# Fitting a helical minibinder to a DKNYY domain

The surface our binder covers is a stretch of strands and loops on a DKNYY domain-containing protein from Elizabethkingia anophelis, where aromatic rings mingle with acidic and basic side chains. Every structure here is a model, and every verdict on binding is computed, not measured.

The target: MMHQTFYFSDGSSADGTTQISSGYAKDKHQVYCYDHTGKVKILKGADPKTFVSCNNGKFAKDSRYIYYYFHQIKKADPKTWKLLDLEEGYSCDAKHAFRFKTCLKNTDIATLSIYEFTDKEGYTTKFLKDKNGLFDLDGTRITEDKLKKDYA

The starting binder, 67 residues long: MEELIEALLRLAARARSAEALRVKRLVERDVRRIRERRRASKKQRRRDFYWLEGKYDYLEKLHAQEQ

The predicted pose of the binder on its target:
């Protein structure tokens, strides 16, 4: 069952739920997730005892998983996970890099960096790069030449 | 998608700080580009949706810091 809940400034509510961030709330049994429309769903599999926000927003973790909105970030290890860039949704753990919920396959974390391309209008798009090259926004490999053509 | 765009534009309209105003400009550009696409693949539409969700999350954070 889903419903809107009013939260006080300390994060508490009249129905016993506690707001964690702009995207999450919990009580002692469940974690709830909601979006900009106020739609609320139980975040299945989330452990309210260990659940915390990672960015005071829509990234969160518990002892087992990393979450973005309603989604688990597959393959992310909460023990080593960190957010790299909130605006473009880049994160990584000891083994993998991610954009929002998408895993970038075969990433070399030790050489990971952000590559910026600025188009003719002055707008910058950020891409992940490792020693083997660039990743497109969908997590697939892309050459620098094709990237500059596709995002010109 | 249109519901998210409308919510995001309303949130961006509340921008007052320099960083929030910068993000407002990016949101307006991104929405314009998305609306101007004549054909978009399923992959492109999903990518656009997650981009807008990310900016919504970021703007909410900025506004919370102002309160």
């Amino acid at each position: 069952m889903m419903h809107q809940t009013f939260y006080f400034s300390d994060g508490s509510s009249a129905d016993g739920t506690t707001q964690i961030s702009s995207g999450y709330a919990k009580d002692k049994h469940q974690v709830y997730c909601y979006d900009h429309t106020g739609k609320v769903k139980i975040l299945k599999g989330a452990d309210p005892k260990t659940f915390v926000s990672c960015n005071n927003g829509k990234f969160a973790k518990d002892s087992r998983y990393i979450y973005y909105y309603f989604h688990q970030i597959k393959k992310a290890d909460p023990k080593t996970w960190k957010l790299l860039d909130l605006e473009e949704g880049y994160s990584c753990d000891a083994k993998h890099a991610f954009r929002f919920k998408t895993c970038l396959k075969n990433t070399d974390i030790a050489t990971l960096s952000i590559y910026e391309f600025t188009d003719k209008e002055g707008y910058t798009t950020k891409f992940l790069k490792d020693k083997n090259g660039l990743f497109d926004l969908d997590g697939t490999r892309i050459t620098e030449d094709k990237l500059k053509k596709d995002y010109a | 998608m249109e519901e998210l765009i409308e919510a995001l534009l309303r949130l961006a309209a509340r921008a007052r700080s320099a960083e929030a105003l910068r993000v407002k400009r990016l949101v307006e550009r991104d929405v314009r580009r998305i609306r101007e696409r004549r054909r978009a693949s399923k992959k492109q539409r999903r990518r656009d949706f997650y981009w807008l969700e990310g900016k919504y999350d970021y703007l909410e954070k900025l506004h919370a810091q102002e309160q």

All mutations are in the binder, and each mutant is compared with its parent, the best design so far. The first parent has no reliable placement on the target.

## Helices 1 and 2

Does Arg22Ile with Arg29His favour binding or disfavour it? Neither, the prediction says. In helix 2, Ile22 finds a largely hydrophobic target patch including Phe6, Phe8, Tyr32 and Val40, while His29 rests against the target's Ser12 and Ile20. These contacts bring no advantage, so we keep the parent.

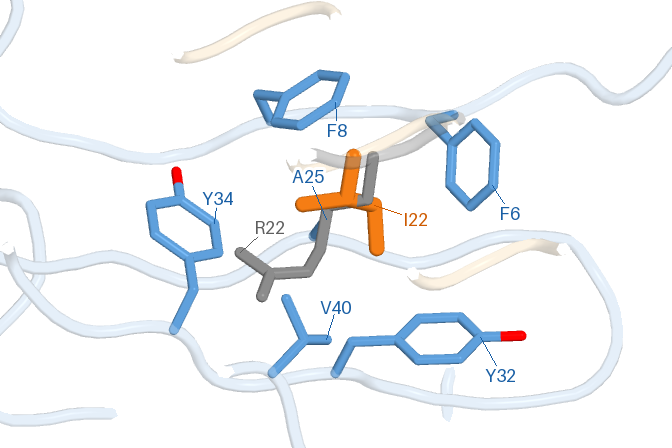
Arg22Ile near target Phe6, Phe8, Tyr32 and Val40, with the old binder overlaid on the new pose: old side chain grey, new one orange, target residues blue. The close-ups each come from a single predicted structure, whose polar contacts are dashed; the description keeps to bonds found in a majority of the models.

Can you tell whether Leu4Asn with Arg29Phe damages the interface? Yes, predicted binding suffers. Helix 1 loses a hydrophobic side chain and helix 2 gains one, but neither design docks convincingly, so we have no contacts to explain the decline.

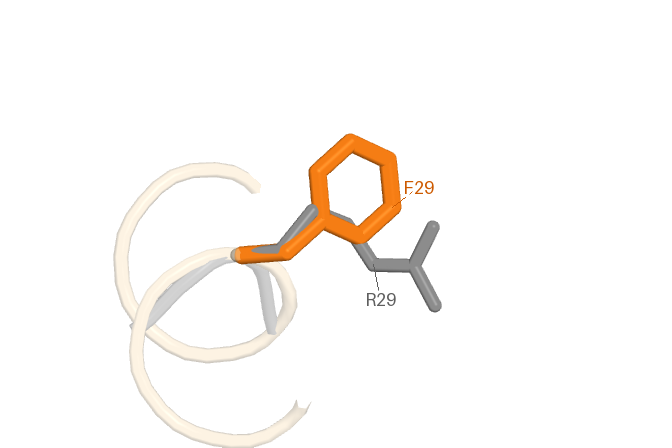
Arg29Phe, with the old binder overlaid on the new pose and no target residue near enough to draw.

## Helix 3 and the target's loops

Does Trp51Ser leave binding intact? Yes, and it is predicted to improve it greatly. The binder now has a definite placement, with Ser51 in helix 3 hydrogen-bonded to the target's Arg99. Perhaps the bulky indole kept this helix from settling. This mutant becomes the parent.

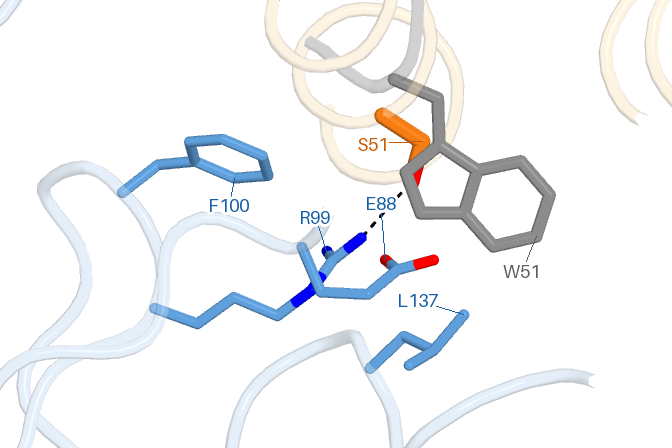
Trp51Ser beside target Glu88, Arg99, Phe100 and Leu137.

Does Asp57Trp help or hinder binding? It hinders modelled binding severely. Asp57 in helix 3 hydrogen-bonds to the target's Asn55 and the backbone of its Lys58. Tryptophan leans against target Asp35, Lys58 and Tyr69 but makes neither bond, and binder Glu60 loses its salt bridge to that lysine. A large ring seems a poor substitute for a compact acceptor here.

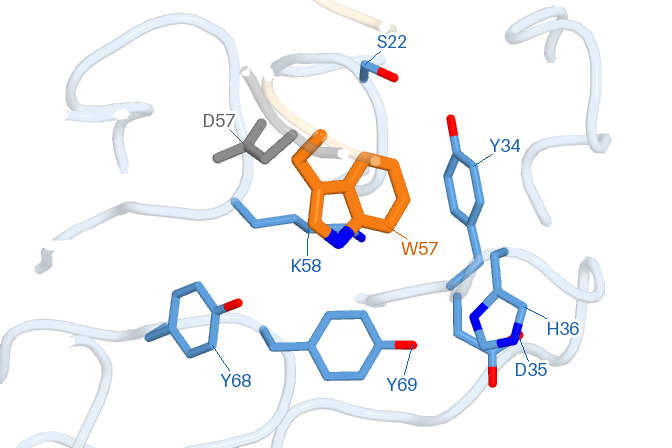
Asp57Trp among target residues including Asp35, Lys58 and Tyr69.

Would you expect Lys55Glu with Tyr56Ala to harm the interface? Predicted binding suffers badly, and the binder no longer docks reliably. In the parent's helix 3, Lys55 forms a salt bridge with target Glu88 and Tyr56 lies against target His36. The mutant would set acid against acid and remove a ring, and either could be responsible.

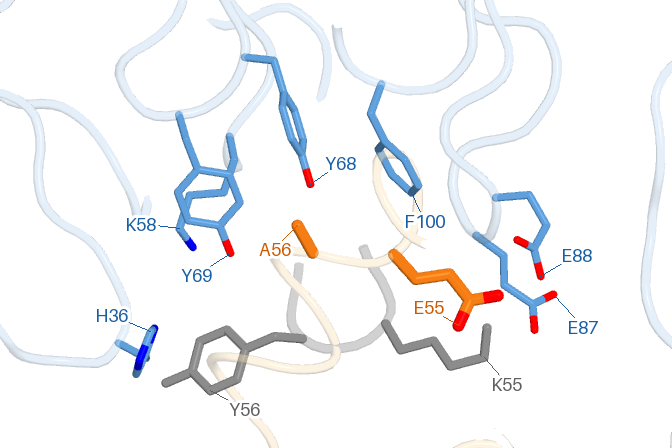
Lys55Glu and Tyr56Ala overlaid on the parent's pose, near target His36, Glu87 and Glu88.

## Where helices 2 and 3 meet the target

Does binding survive Leu26Asn with Arg46Glu? Yes, with a large predicted gain. In helix 2, Leu26 touched target Tyr123, whereas Asn26 hydrogen-bonds to the backbone of target Thr124. In helix 3, Arg46 had no stable partner, whereas Glu46 forms a salt bridge with target Lys101.

The binder's Phe49 and Tyr50 also gain contacts with target Tyr69, Tyr68 and His71, although its helix 2 loses salt bridges to target Asp119 and Glu121. This mutant alone cannot divide the credit, and both mutations pass into the new parent.

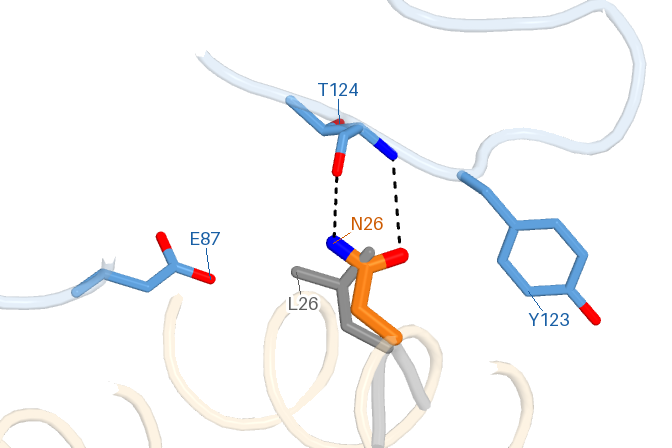
Leu26Asn beside target Glu87, Tyr123 and Thr124.

Is Arg22Lys with Arg29Lys good for binding or bad? Very bad, by prediction, although both keep their charge. Arg22 forms a salt bridge with target Glu87, despite the like charge of target Lys126 nearby, while Lys22 finds no lasting partner. Lys29 still touches target Tyr123, as Arg29 did. Arginine's reach and broad guanidinium group may matter at one or both sites.

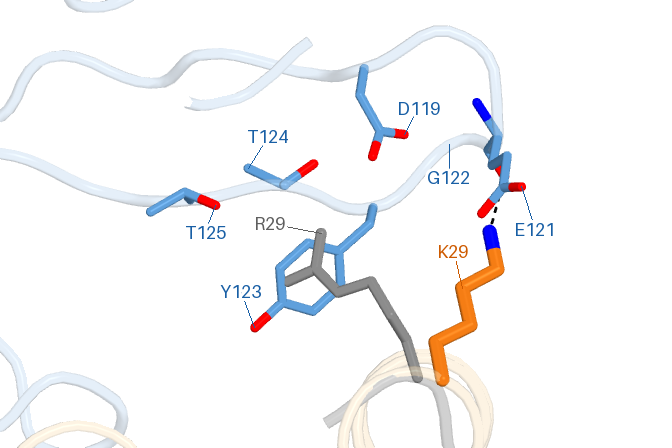
Arg29Lys near target Asp119, Glu121 and Tyr123.

Does Tyr50Phe with Glu60Ser damage the interface? No, predicted binding holds about level. Phe50 gives up the tyrosine's hydrogen bond to target His71 and its contact with Tyr69, but still nestles among target Tyr68, His71, Phe100 and Lys101. Ser60, further along helix 3, loses the glutamate's hydrogen bond to target Ser22. Both bonds appear dispensable, but with nothing gained the parent stays.

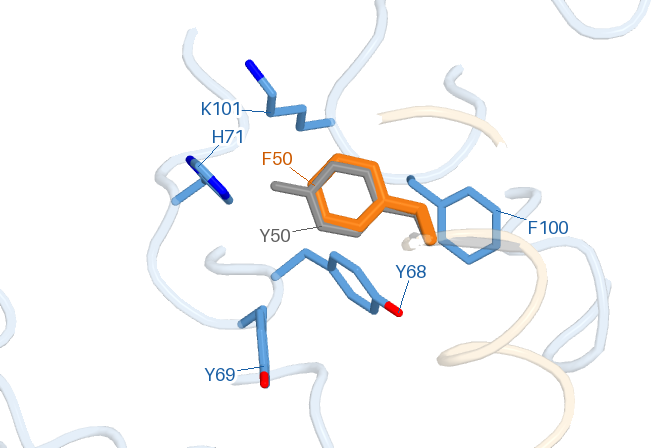
Tyr50Phe among target Tyr68, Tyr69, His71, Phe100 and Lys101.

Does Glu46Arg leave binding intact? No, it impairs predicted binding. The salt bridge to target Lys101 disappears, the restored arginine has no regular partner, and the binder's Phe49 and Tyr50 lose ring contacts. This isolates position 46: an acid suits the neighbouring lysine, and probably accounts for at least part of the earlier double mutant's gain.

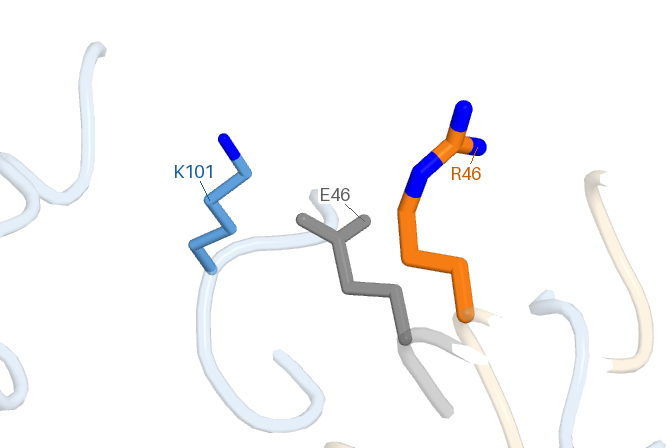
Glu46Arg beside target Lys101.

Does Tyr58Ser work for binding or against it? Strongly against it, in the model. Tyr58 in helix 3 lies over target Leu86 and Glu87. Serine touches both too, but presumably covers much less of them. Elsewhere, binder Phe49 leaves target Tyr69, and binder Glu53 loses its links to target His36 and Lys58, suggesting that the helix shifts.

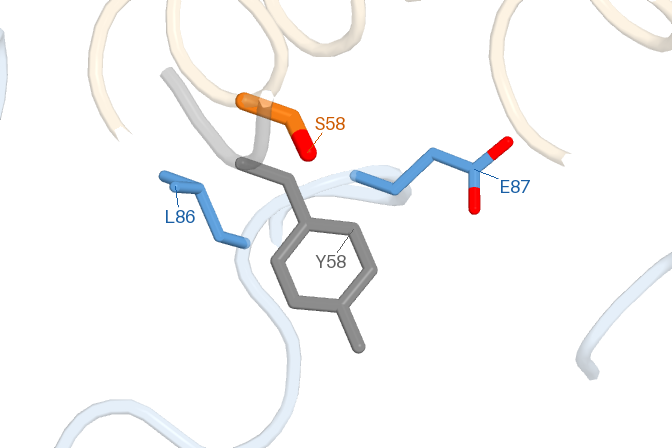
Tyr58Ser beside target Leu86 and Glu87.

Can you say whether Glu3Thr with Phe49Pro hurts the interface? Yes, predicted binding falls steeply and no dependable pose remains. In the parent, Glu3 in helix 1 touches target Thr37, and Phe49 in helix 3 meets target Tyr69. Proline removes a ring and interrupts helical hydrogen bonding, making it the likelier cause, though the two mutations are not separated.

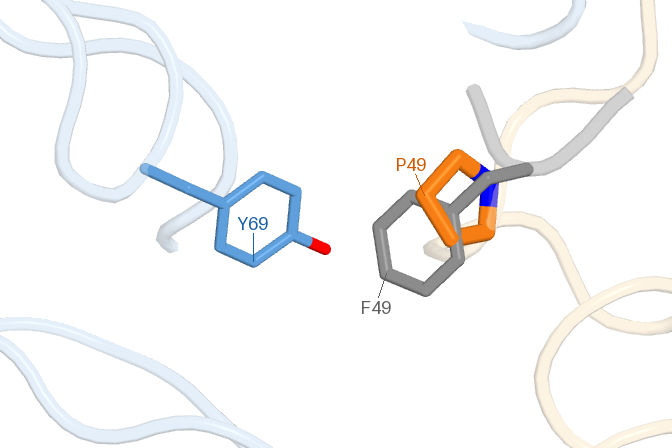
Phe49Pro beside target Tyr69.

Does Asn26Ser preserve binding? Yes, predicted binding is essentially untouched. Serine loses the hydrogen bond to the backbone of target Thr124, only grazing that residue and Glu87. The bond may matter little, or new links from binder Ser51 to target Arg99 and binder Lys55 to target Glu87 may compensate. We keep Asn26.

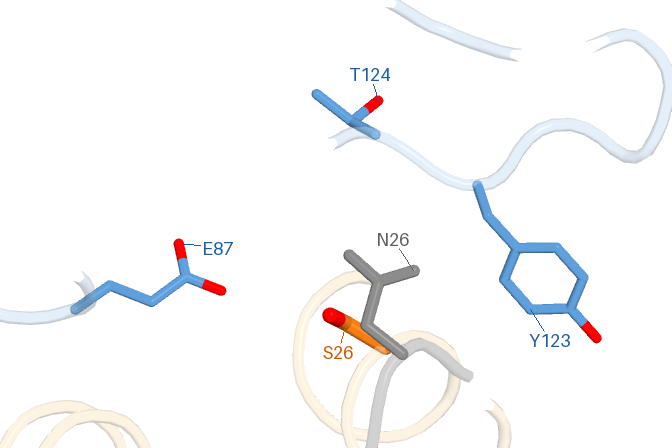
Asn26Ser near target Glu87, Tyr123 and Thr124.

## The middle of helix 3

Does Gly54Ala with Lys55Arg favour binding or disfavour it? The model disfavours it heavily. Gly54 just brushes target Tyr68, Leu86, Glu87 and Phe100, whereas alanine presses on Phe100. Arg55 keeps the lysine's salt bridge to target Glu88 and adds one to Glu87, while binder Asp57 loses touch with target Leu86. Even a methyl group may prop the helix away, although Arg55 could also be responsible.

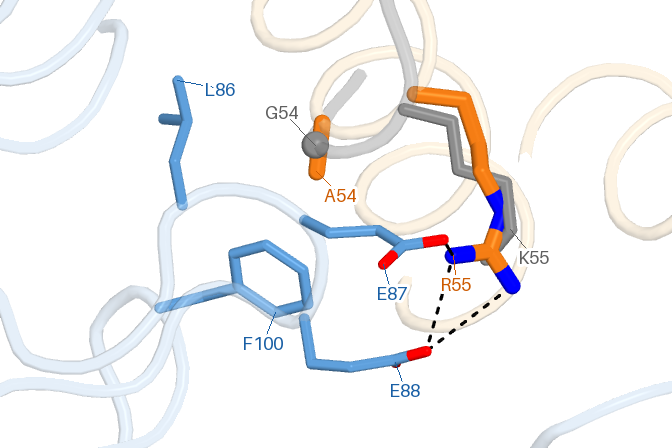
Gly54Ala and Lys55Arg beside target Leu86, Glu87, Glu88 and Phe100.

Would Gly54Arg alone damage the interface? Yes, predicted binding suffers greatly, and the binder has no trustworthy placement. Target acids lie nearby, but the glycine's light contacts apparently reflect a close approach, with no room for a long, charged side chain.

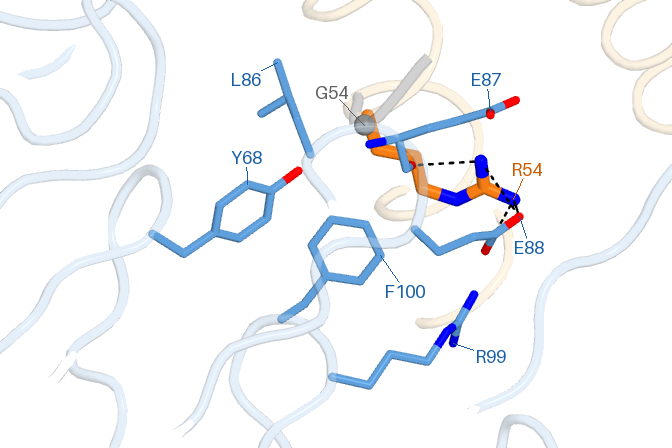
Gly54Arg among target residues including Tyr68, Leu86, Glu87 and Phe100.

## The strand around the target's Tyr123, and its aromatic cluster

Does Arg29Ala leave binding intact? No, it sharply impairs predicted binding. Alanine still touches target Tyr123, though it offers far less surface than arginine. Over in helix 3, Phe49 and Glu53 lose their contacts with target Tyr69, His36 and Lys58. The long side chain in helix 2 may help set the angle of the whole binder.

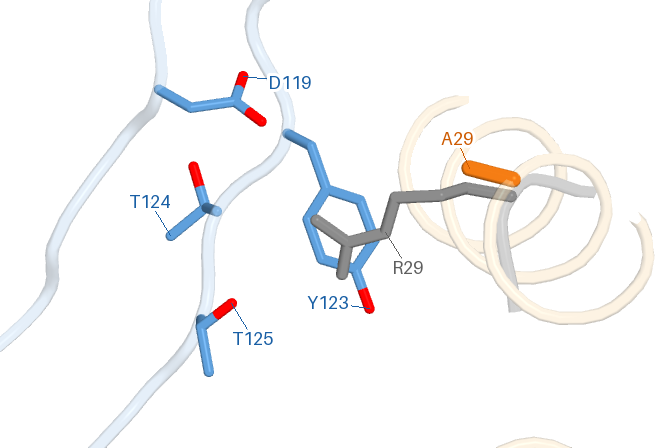
Arg29Ala near target Asp119, Tyr123, Thr124 and Thr125.

Does Arg29Lys by itself help or hinder? It hinders predicted binding, though less than alanine does. Lysine keeps the contact with target Tyr123 and adds salt bridges to Asp119 and Glu121, yet binder Glu46, Phe49 and Glu53 lose their links to target Lys101, Tyr69 and His36. Local gains seem to cost contacts elsewhere. The larger drop when Arg22Lys is added suggests that Arg22 matters too.

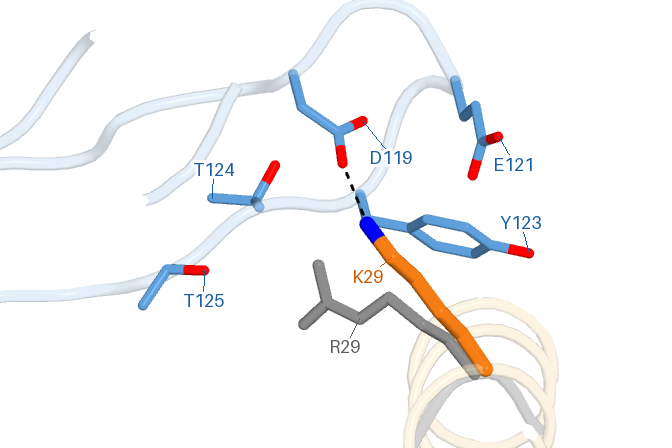
Arg29Lys near target Asp119, Glu121 and Tyr123.

Can you tell whether Tyr50Pro with Gly54Ile harms the interface? Yes, predicted binding suffers severely. Of the tyrosine's target partners, Pro50 retains only Phe100. Ile54 reaches target Phe59, Tyr68, Leu86 and Phe100, but binder Glu46 loses its salt bridge to target Lys101. A lost ring, a distorted helix and crowding at position 54 could each contribute.

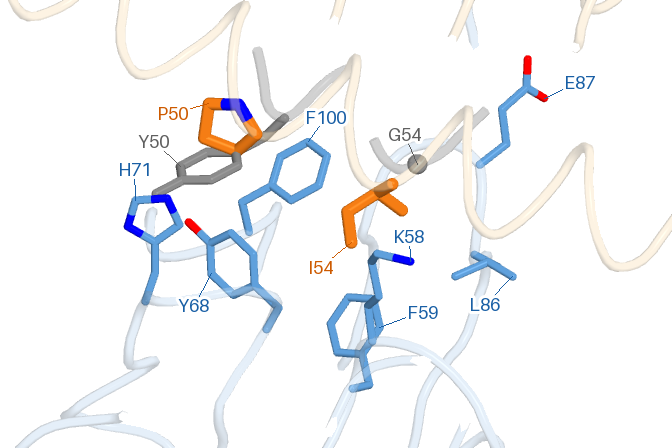
Gly54Ile and Tyr50Pro near target Phe59, Tyr68, His71, Leu86 and Phe100.

## The whole interface

The best design carries Leu26Asn, Arg46Glu and Trp51Ser. It has a confidently modelled interface and is predicted to bind far better than the start.

Its sequence: MEELIEALLRLAARARSAEALRVKRNVERDVRRIRERRRASKKQRERDFYSLEGKYDYLEKLHAQEQ

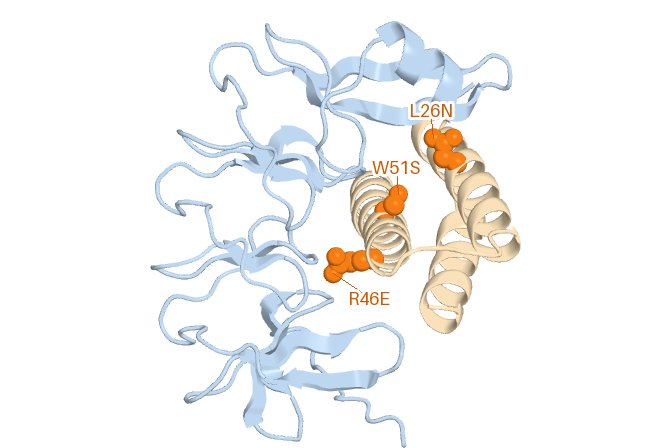
The final complex, with the target pale blue, the binder pale orange and side chains that differ from the start as orange spheres.

So what does this target want? The predictions favour an unbroken helix 3 lying close against it. That helix presents rings at 49, 50, 56 and 58 to the target's Tyr69, Phe100, His36 and Leu86 respectively, although only 58 is tested alone, and phenylalanine appears adequate at 50. Its acids meet target lysines: Glu46 faces Lys101, while Glu53 and Asp57 face Lys58. Its Lys55 pairs with target Glu88.

The models also favour a small residue at 51, probably for the space it frees, since the serine's hydrogen bond comes and goes, and glycine at 54. In helix 2 they prefer arginine at 22 and 29, against target Glu87 and Tyr123, and accept asparagine or serine at 26.

They argue against bulk at 51, 54 and 57, arginine at 46, shortening 29 or 58, and probably proline in helix 3. Above all, they favour preserving the fit of the whole binder over adding a contact at any one position.